User: The target is an HPt domain-containing protein from Sphingobacteriaceae: MISTSLDSLNKKKHFNTDRMFRYLGQDIETAKEILNMVLIELEVSLKTFEDYIFTNNLNGIKSTAHKLIGTSSSVGLIELSNIARKFESEPEFDPILINIYFSKIKKEVNFVVQLINNFLRYPSFS
The starting design is a minibinder: MTFRELRRELLKVLFRLMFKADDIDTFDRLYRAIIEAANAPDSEESYKEMEELKKEMEEEEKKQ

This is the structural model for those sequences.
């Protein structure tokens, strides 16, 4: 089991709420509004990736990764942003690499969705 | 309205518009506006700029 202090560092790597606290202060209702929009956008992004991968639309994959970088960065989804940056910067979009990166994105999205939903249920400013 | 309240309201409308953006250039401009507002100093100049931008973005939102 990872120690409590290592668990804290790992959570901030995935969902770092410090940035939102700086510009929203203690406005939990506004934070919930923004995060609910992000949840919808993350779901849309996964479906959009699937559609572009199925149709071999490489420009669409790159565009979707670019948007995901912005979405994730804006609310402190640091690891997701890093995966999306690596995906966007890949010079070769062969099918094996595409599936590897999409699998990583799906796993991280599913994880941060759980973290965001937990924050929406039990908001904590610290 | 305080600086923090103005920034909060501006950020909300910027996020709504950014997620609705159809093209990458519009998305990027809105993303940069979010970052700029988030990091803006508490100054009279920033307040005035954000106030004008908020008005423009609310008018843009009405068109959708």
């Amino acid at each position: 089991m990872i120690s409590t202090s290592l668990d804290s560092l790992n959570k901030k790597k995935h969902f770092n709420t410090d940035r939102m606290f700086r510009y929203l202060g203690q406005d939990i209702e506004t934070a919930k509004e923004i995060l609910n929009m992000v949840l919808i956008e993350l779901e849309v992004s996964l479906k959009t990736f699937e559609d572009y991968i199925f149709t071999n639309n490489l420009n669409g994959i790159k565009s979707t990764a670019h948007k995901l970088i912005g979405t994730s960065s804006s609310v402190g989804l640091i690891e997701l942003s890093n995966i999306a940056r690596k995906f966007e910067s890949e010079p070769e979009f062969d099918p094996i690499l595409i599936n590897i990166y999409f699998s990583k994105i799906k796993k991280e999205v599913n994880f941060v969705v759980q973290l965001i939903n937990n924050f929406l249920r039990y908001p904590s400013f610290s | 309205m305080t600086f923090r309240e103005l920034r909060r309201e501006l950020l909300k409308v910027l996020f709504r518009l950014m997620f609705k953006a159809d093209d990458i250039d519009t998305f990027d401009r809105l993303y940069r506006a979010i970052i700029e507002a988030a990091n803006a100093p508490d100054s009279e100049e920033s307040y005035k700029e954000m106030e004008e931008l908020k008005k423009e973005m609310e008018e843009e939102e009405k068109k959708q």
How does it sit?

Advisor: The structures and outcomes here are all computed, so real binding may differ. On the binder's first helix, Arg8 forms a salt bridge with target Asp27, while Phe15 and Phe19 cover a largely hydrophobic patch around target Met37. The following loop hydrogen-bonds to target Lys67 through the backbone of Ala21. The second helix lies along the target from Ser63 to Gly70.

User: Is the candidate with lysine 12 to tyrosine, isoleucine 24 to histidine, aspartate 28 to serine and isoleucine 35 to glutamine a stronger binder?

Advisor: No, it is predicted to be far weaker, with no reliable pose. In the parent, Lys12 rests on target Thr30 and Glu33, Ile24 on Ser63, His66 and Lys67, and Asp28 hydrogen-bonds to His66. Ile35 has no steady partner. Both helices change, so no single mutation can be blamed.

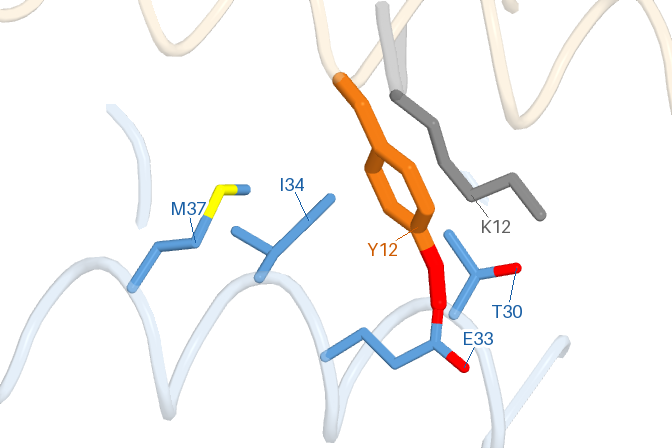
Lysine 12 to tyrosine, with the old side chain gray, the new one orange, and target Thr30, Glu33, Ile34 and Met37 blue. In every panel, a dashed line is a polar contact in that particular model; some don't hold up in repeat predictions, and the text doesn't count them.

User: Determine whether binding rises after phenylalanine 15 to leucine.

Advisor: No, predicted binding falls sharply, and the placement becomes uncertain. Phe15 lies against target Ile34, Met37 and Ser74. Leucine is hydrophobic too, but smaller, so this parent may need the ring's reach.

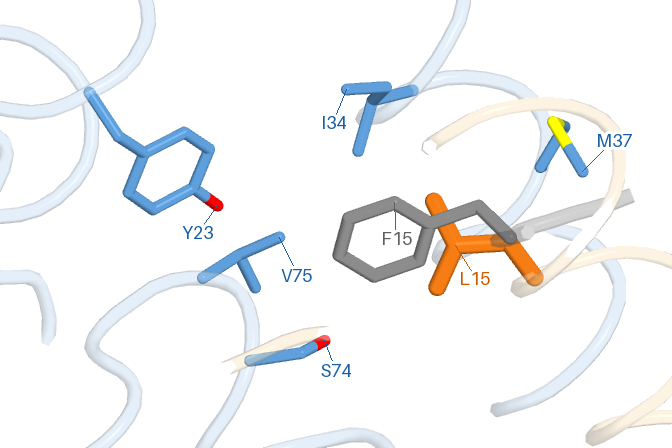
Phenylalanine 15 to leucine, near target Ile34, Met37 and Ser74.

User: Is phenylalanine 15 to glycine an improvement over the parent?

Advisor: No, it is modelled as a large step backward, without a dependable pose. Glycine leaves no side chain to cover target Ile34 and Met37, and may also loosen the first helix.

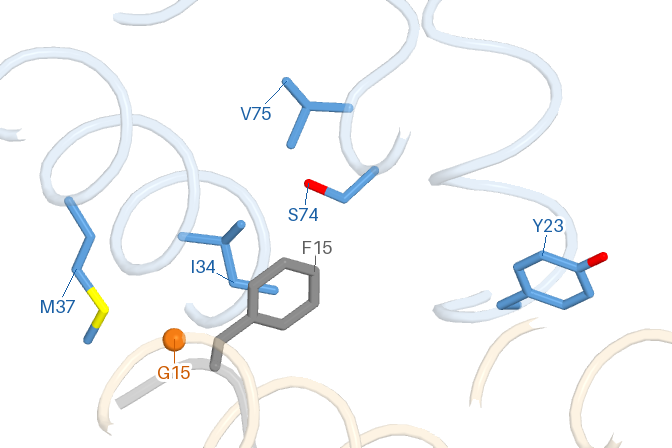
Phenylalanine 15 to glycine, beside target Ile34, Met37 and Ser74.

User: Would the binder do better or worse after phenylalanine 19 to asparagine?

Advisor: Much worse, by prediction, with no clear docking. Phe19 spans target Met37, Val38, Glu41 and Thr71. A short, polar amide is probably a poor replacement for a ring on this partly greasy surface.

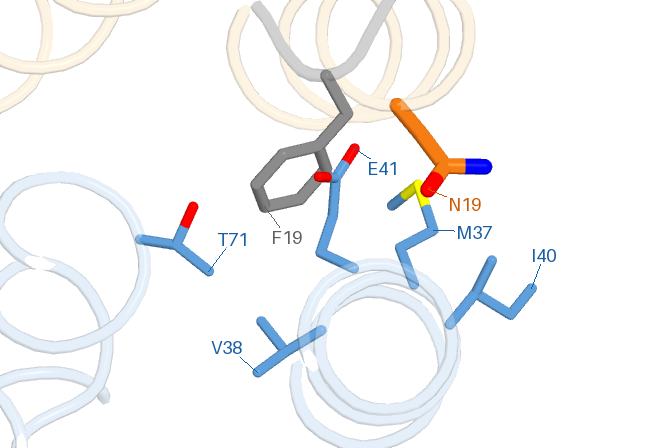
Phenylalanine 19 to asparagine, among target Met37, Val38, Glu41 and Thr71.

User: Do arginine 7 to methionine, arginine 8 to lysine, lysine 12 to serine and phenylalanine 27 to glutamine improve or spoil binding?

Advisor: They are expected to spoil it badly, leaving the pose unresolved. Arg7 only grazes target Tyr23, but Arg8 pairs with Asp27, Lys12 meets Glu33, and Phe27 covers Lys67 and Gly70. Lys8 keeps its charge, so the lost charge at 12 and ring at 27 are plausible causes, though neither is isolated.

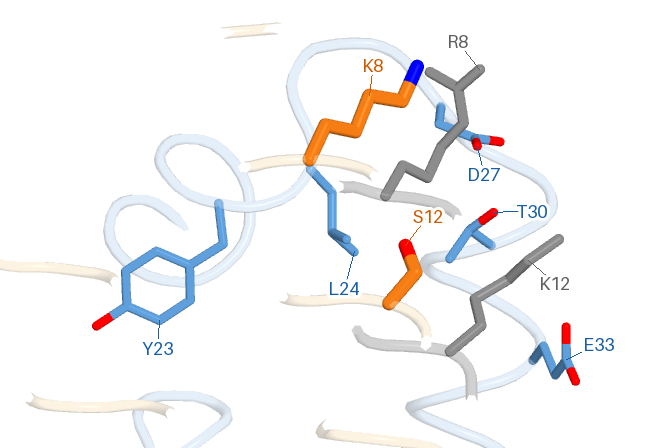
Arginine 8 to lysine and lysine 12 to serine, near target Asp27, Thr30 and Glu33.

User: Do arginine 7 to valine, arginine 8 to isoleucine, phenylalanine 19 to tryptophan and isoleucine 35 to aspartate make a stronger binder?

Advisor: No, the prediction is a much weaker one, with no settled pose. Ile8 cannot form the salt bridge to target Asp27, and Trp19 may be too bulky beside Met37 and Val38. Positions 7 and 35 contribute little contact in the parent, but could still share the blame.

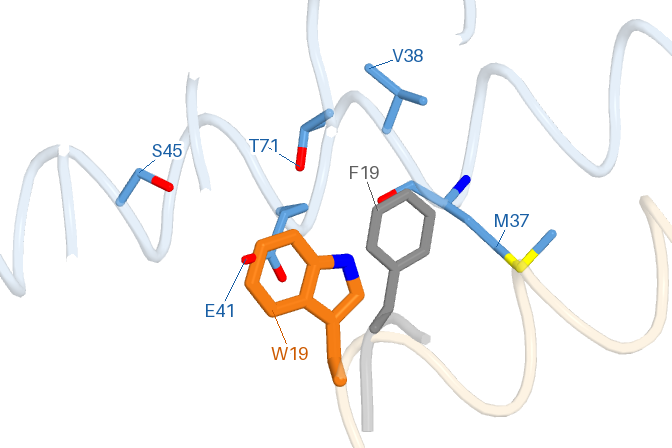
Phenylalanine 19 to tryptophan, overlaid on the parent's pose near target Met37, Val38, Glu41 and Thr71.

User: Does binding rise after lysine 12 to histidine and phenylalanine 19 to tyrosine?

Advisor: No, computed binding drops steeply, and no trustworthy pose emerges. Histidine is shorter than lysine and mostly neutral, which may suit target Glu33 less well. Tyrosine adds a hydroxyl that could be awkward to bury near target Val38 and Thr71. Either could be responsible.

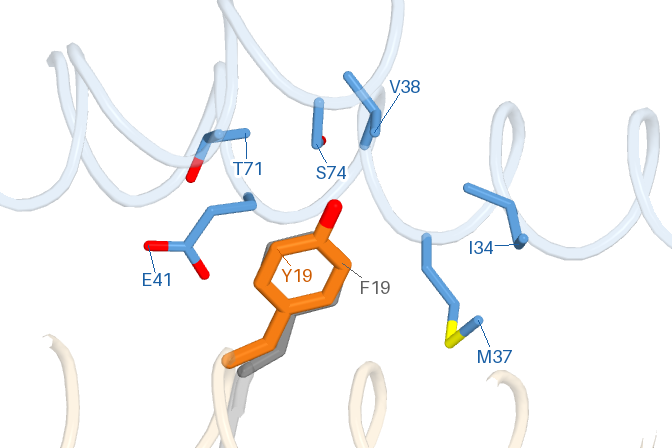
Phenylalanine 19 to tyrosine, beside target Met37, Val38, Glu41 and Thr71.

User: Is tyrosine 31 to histidine an improvement on the parent?

Advisor: Yes, a large predicted improvement, and this candidate becomes the parent. On the second helix, Tyr31 rests on target Gly70. His31 keeps that contact and adds a hydrogen bond to target Ser74, suggesting that the smaller ring places a polar atom well. Elsewhere, Arg8 gains a hydrogen bond to target Thr30, and Lys12 reaches Met37.

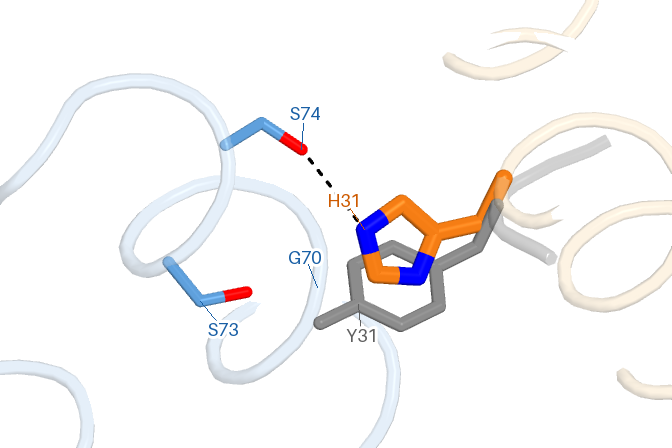
Tyrosine 31 to histidine, facing target Gly70, Ser73 and Ser74.

User: Is binding better or worse after phenylalanine 15 to leucine, phenylalanine 19 to proline, isoleucine 24 to leucine and alanine 38 to glycine?

Advisor: Far worse in the model, with the placement in doubt. The first helix loses its rings against target Ile34 and Met37, and proline, lacking a backbone NH, may distort it. Ile24, by target His66, and Ala38, brushing Tyr23, change more mildly, but the effects cannot be separated.

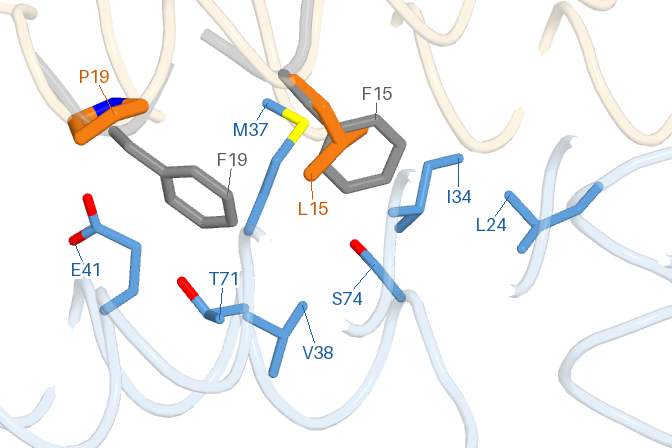
Phenylalanine 15 to leucine and phenylalanine 19 to proline, near target Ile34, Met37 and Thr71.

User: Do phenylalanine 15 to proline, alanine 21 to glycine, isoleucine 24 to valine and aspartate 28 to tyrosine help or harm binding?

Advisor: They are predicted to harm it severely, with no convincing pose. Pro15 could kink the first helix, and Gly21 could loosen the loop that holds target Lys67. Val24 offers less surface to target His66, while Tyr28 removes the carboxylate bonded to it. Any of these may contribute.

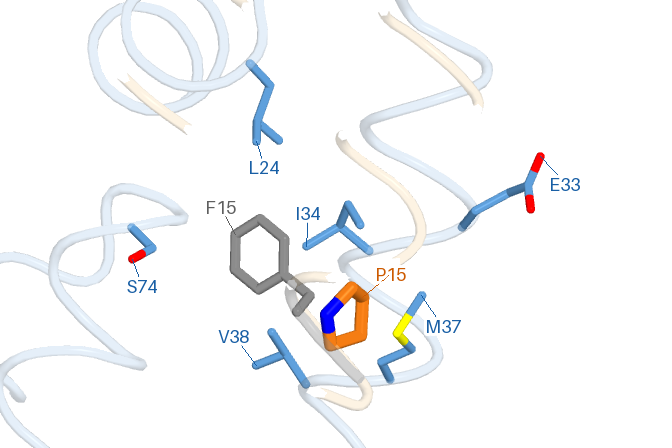
Phenylalanine 15 to proline, overlaid on the parent's pose near target Leu24, Ile34 and Ser74.

User: Is the candidate with leucine 11 to phenylalanine, phenylalanine 19 to lysine, aspartate 28 to asparagine and asparagine 39 to glutamine stronger?

Advisor: No, it is expected to be much weaker, and its docking is unclear. Leu11 and Asn39 only skim the target. Lys19 trades a ring for a charge beside target Met37, and Asn28 removes a charge beside His66. The earlier result at 19 makes that mutation a suspect, without proving it.

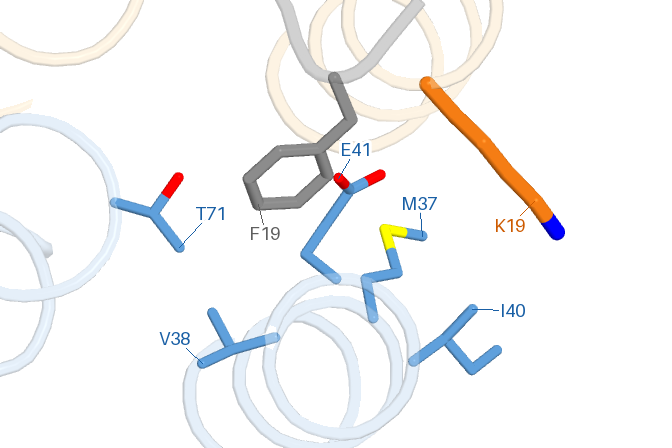
Phenylalanine 19 to lysine, near target Met37, Glu41 and Thr71.

User: Determine whether binding rises after isoleucine 34 to phenylalanine and alanine 38 to glycine.

Advisor: Yes, predicted binding rises, and both mutations carry forward. The binder's Ile34, on the second helix, has no steady contact, whereas Phe34 reaches the target's Leu24 and Ile34. Gly38, like the alanine, only brushes the target near Tyr23. Phe15 shifts from target Leu24 and Ser74 toward Val38 and Thr71, and Phe19 leaves Met37. Extra hydrophobic burial may explain the gain, though the pair is not separated.

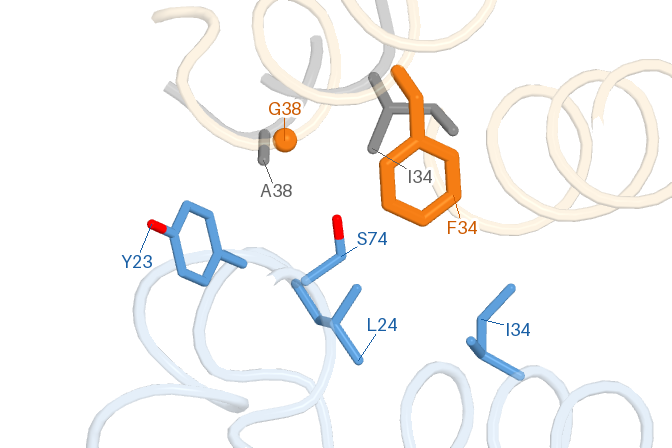
Isoleucine 34 to phenylalanine and alanine 38 to glycine, beside target Tyr23, Leu24, Ile34 and Ser74.

User: Do isoleucine 24 to leucine and glutamate 49 to tryptophan improve on the parent?

Advisor: No, the candidate is on par in the prediction, so the parent stays. Leu24 keeps the contacts with target Ser63 and His66 and adds Lys67. Position 49, on the third helix, has no steady target contact with either side chain.

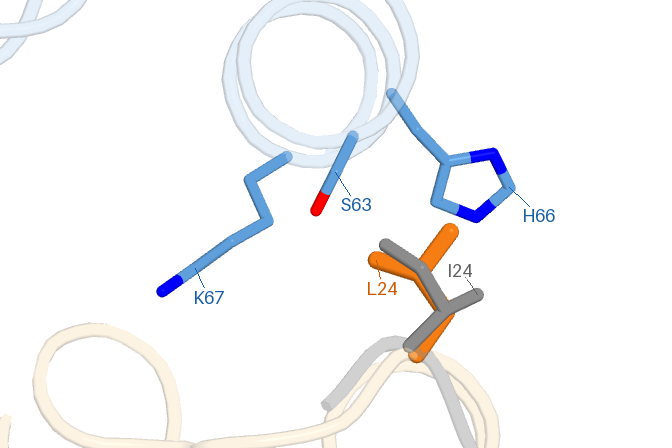
Isoleucine 24 to leucine, against target Ser63, His66 and Lys67.

User: Would binding be better or worse with isoleucine 24 to leucine alone?

Advisor: Neither, it is expected to be similar, and Ile24 remains. Leucine again adds target Lys67 without an evident benefit. The site seems to accept either of these equally sized hydrophobic side chains.

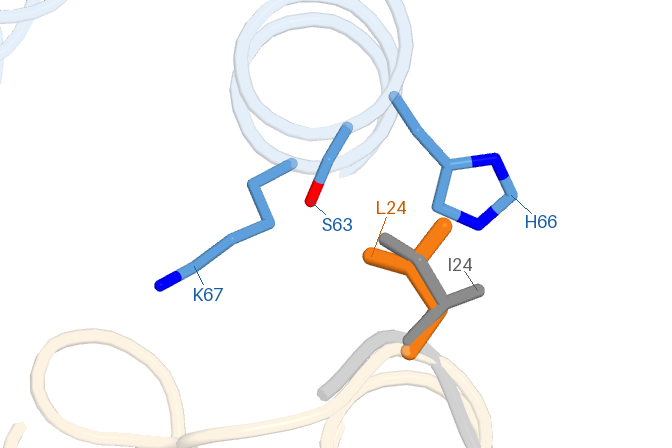
Isoleucine 24 to leucine on its own, by target Ser63, His66 and Lys67.

User: Do phenylalanine 15 to leucine, asparagine 39 to methionine, serine 46 to asparagine and lysine 54 to phenylalanine improve or spoil binding?

Advisor: They are predicted to improve it, making this the new parent. Leu15 keeps target Ile34 and Met37 but releases Val38 and Thr71, while Phe19 regains Met37 and Thr71. Asn39 only grazes target Arg22, whereas Met39 lies against Tyr23. Positions 46 and 54, on the third helix, have no steady target contact.

Leu15 is very costly in the starting design, so its surroundings seem to matter, with His31 and Phe34 perhaps now supplying support. No single mutation can take the credit.

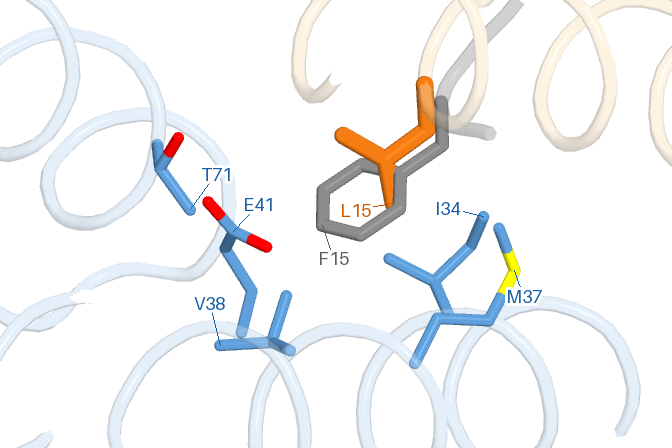
Phenylalanine 15 to leucine, among target Ile34, Met37, Val38 and Thr71.

User: Do lysine 12 to glycine and phenylalanine 34 to isoleucine give a stronger binder?

Advisor: No, a far weaker one is predicted. Gly12 loses the salt bridge to target Glu33 and hardly reaches Met37. The binder's Ile34 gives up target Leu24, Ile34 and Ser74, merely brushing Tyr23. Arg8 also loses its hydrogen bond to target Thr30. Lost charge pairing and lost burial may both matter.

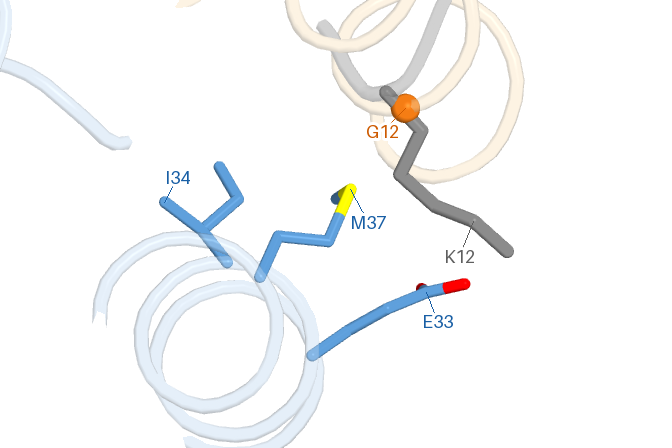
Lysine 12 to glycine, near target Glu33, Ile34 and Met37.

User: Does binding rise after methionine 18 to phenylalanine?

Advisor: No, modelled binding falls heavily, and the pose becomes unreliable. Met18, on the first helix, has only a glancing contact with target Lys67, so the contacts do not explain this. A rigid ring might disturb the binder's own packing.

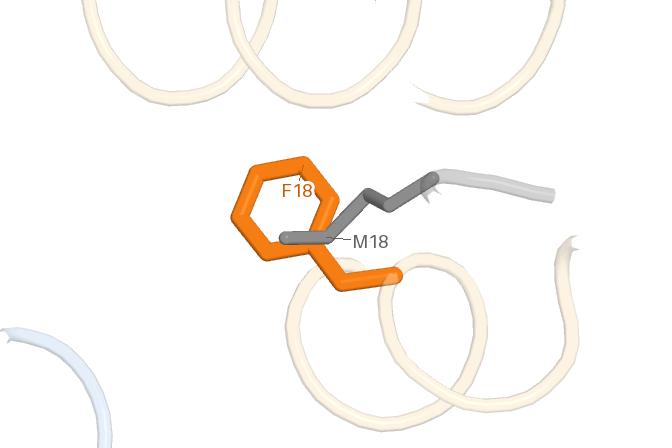
Methionine 18 to phenylalanine, with no target residue close enough to be drawn.

User: Which design is best overall?

Advisor: The one carrying Leu15, His31, Phe34, Gly38, Met39, Asn46 and Phe54. It is predicted to bind far better than the start, with a confidently modelled interface.
Its sequence is: MTFRELRRELLKVLLRLMFKADDIDTFDRLHRAFIEAGMAPDSEENYKEMEELFKEMEEEEKKQ

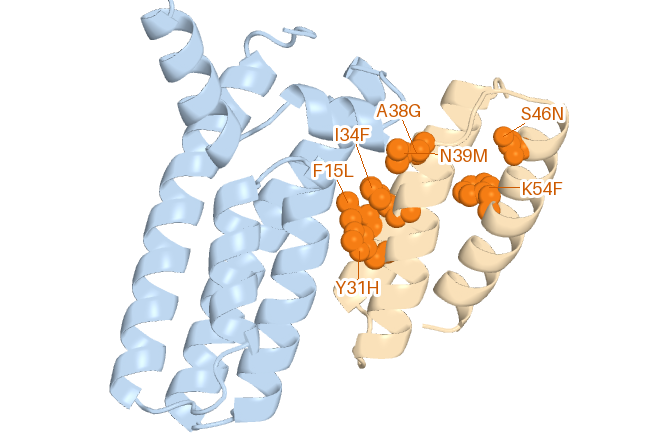
The whole final complex, with the target pale blue, the binder pale orange and side chains that differ from the start as orange spheres.

User: What does this target want from a binder?

Advisor: The predictions favor a hydrophobic center with polar anchors around it. Phe19 covers target Met37 and Thr71, and Phe34 covers target Leu24 and Ile34. Position 15 seems to need a hydrophobic side chain, with leucine tolerated only in the later setting. Isoleucine or leucine suits position 24, Phe27 lies over target Lys67 and Gly70, and Met39 meets Tyr23.

Among polar residues, His31, bonding to target Ser74, has the clearest support. The favored design also keeps Arg8 and Lys12 opposite target Asp27 and Glu33, and Asp28 against His66, although these are only ever changed alongside other mutations. Its backbone bonds to target Lys67 through Phe19 and Ala21, and to Gly25 through Gly38.

The predictions argue against replacing Phe19, putting glycine at 15 or phenylalanine at 18, and, less directly, adding proline to the first helix or stripping the charged anchors.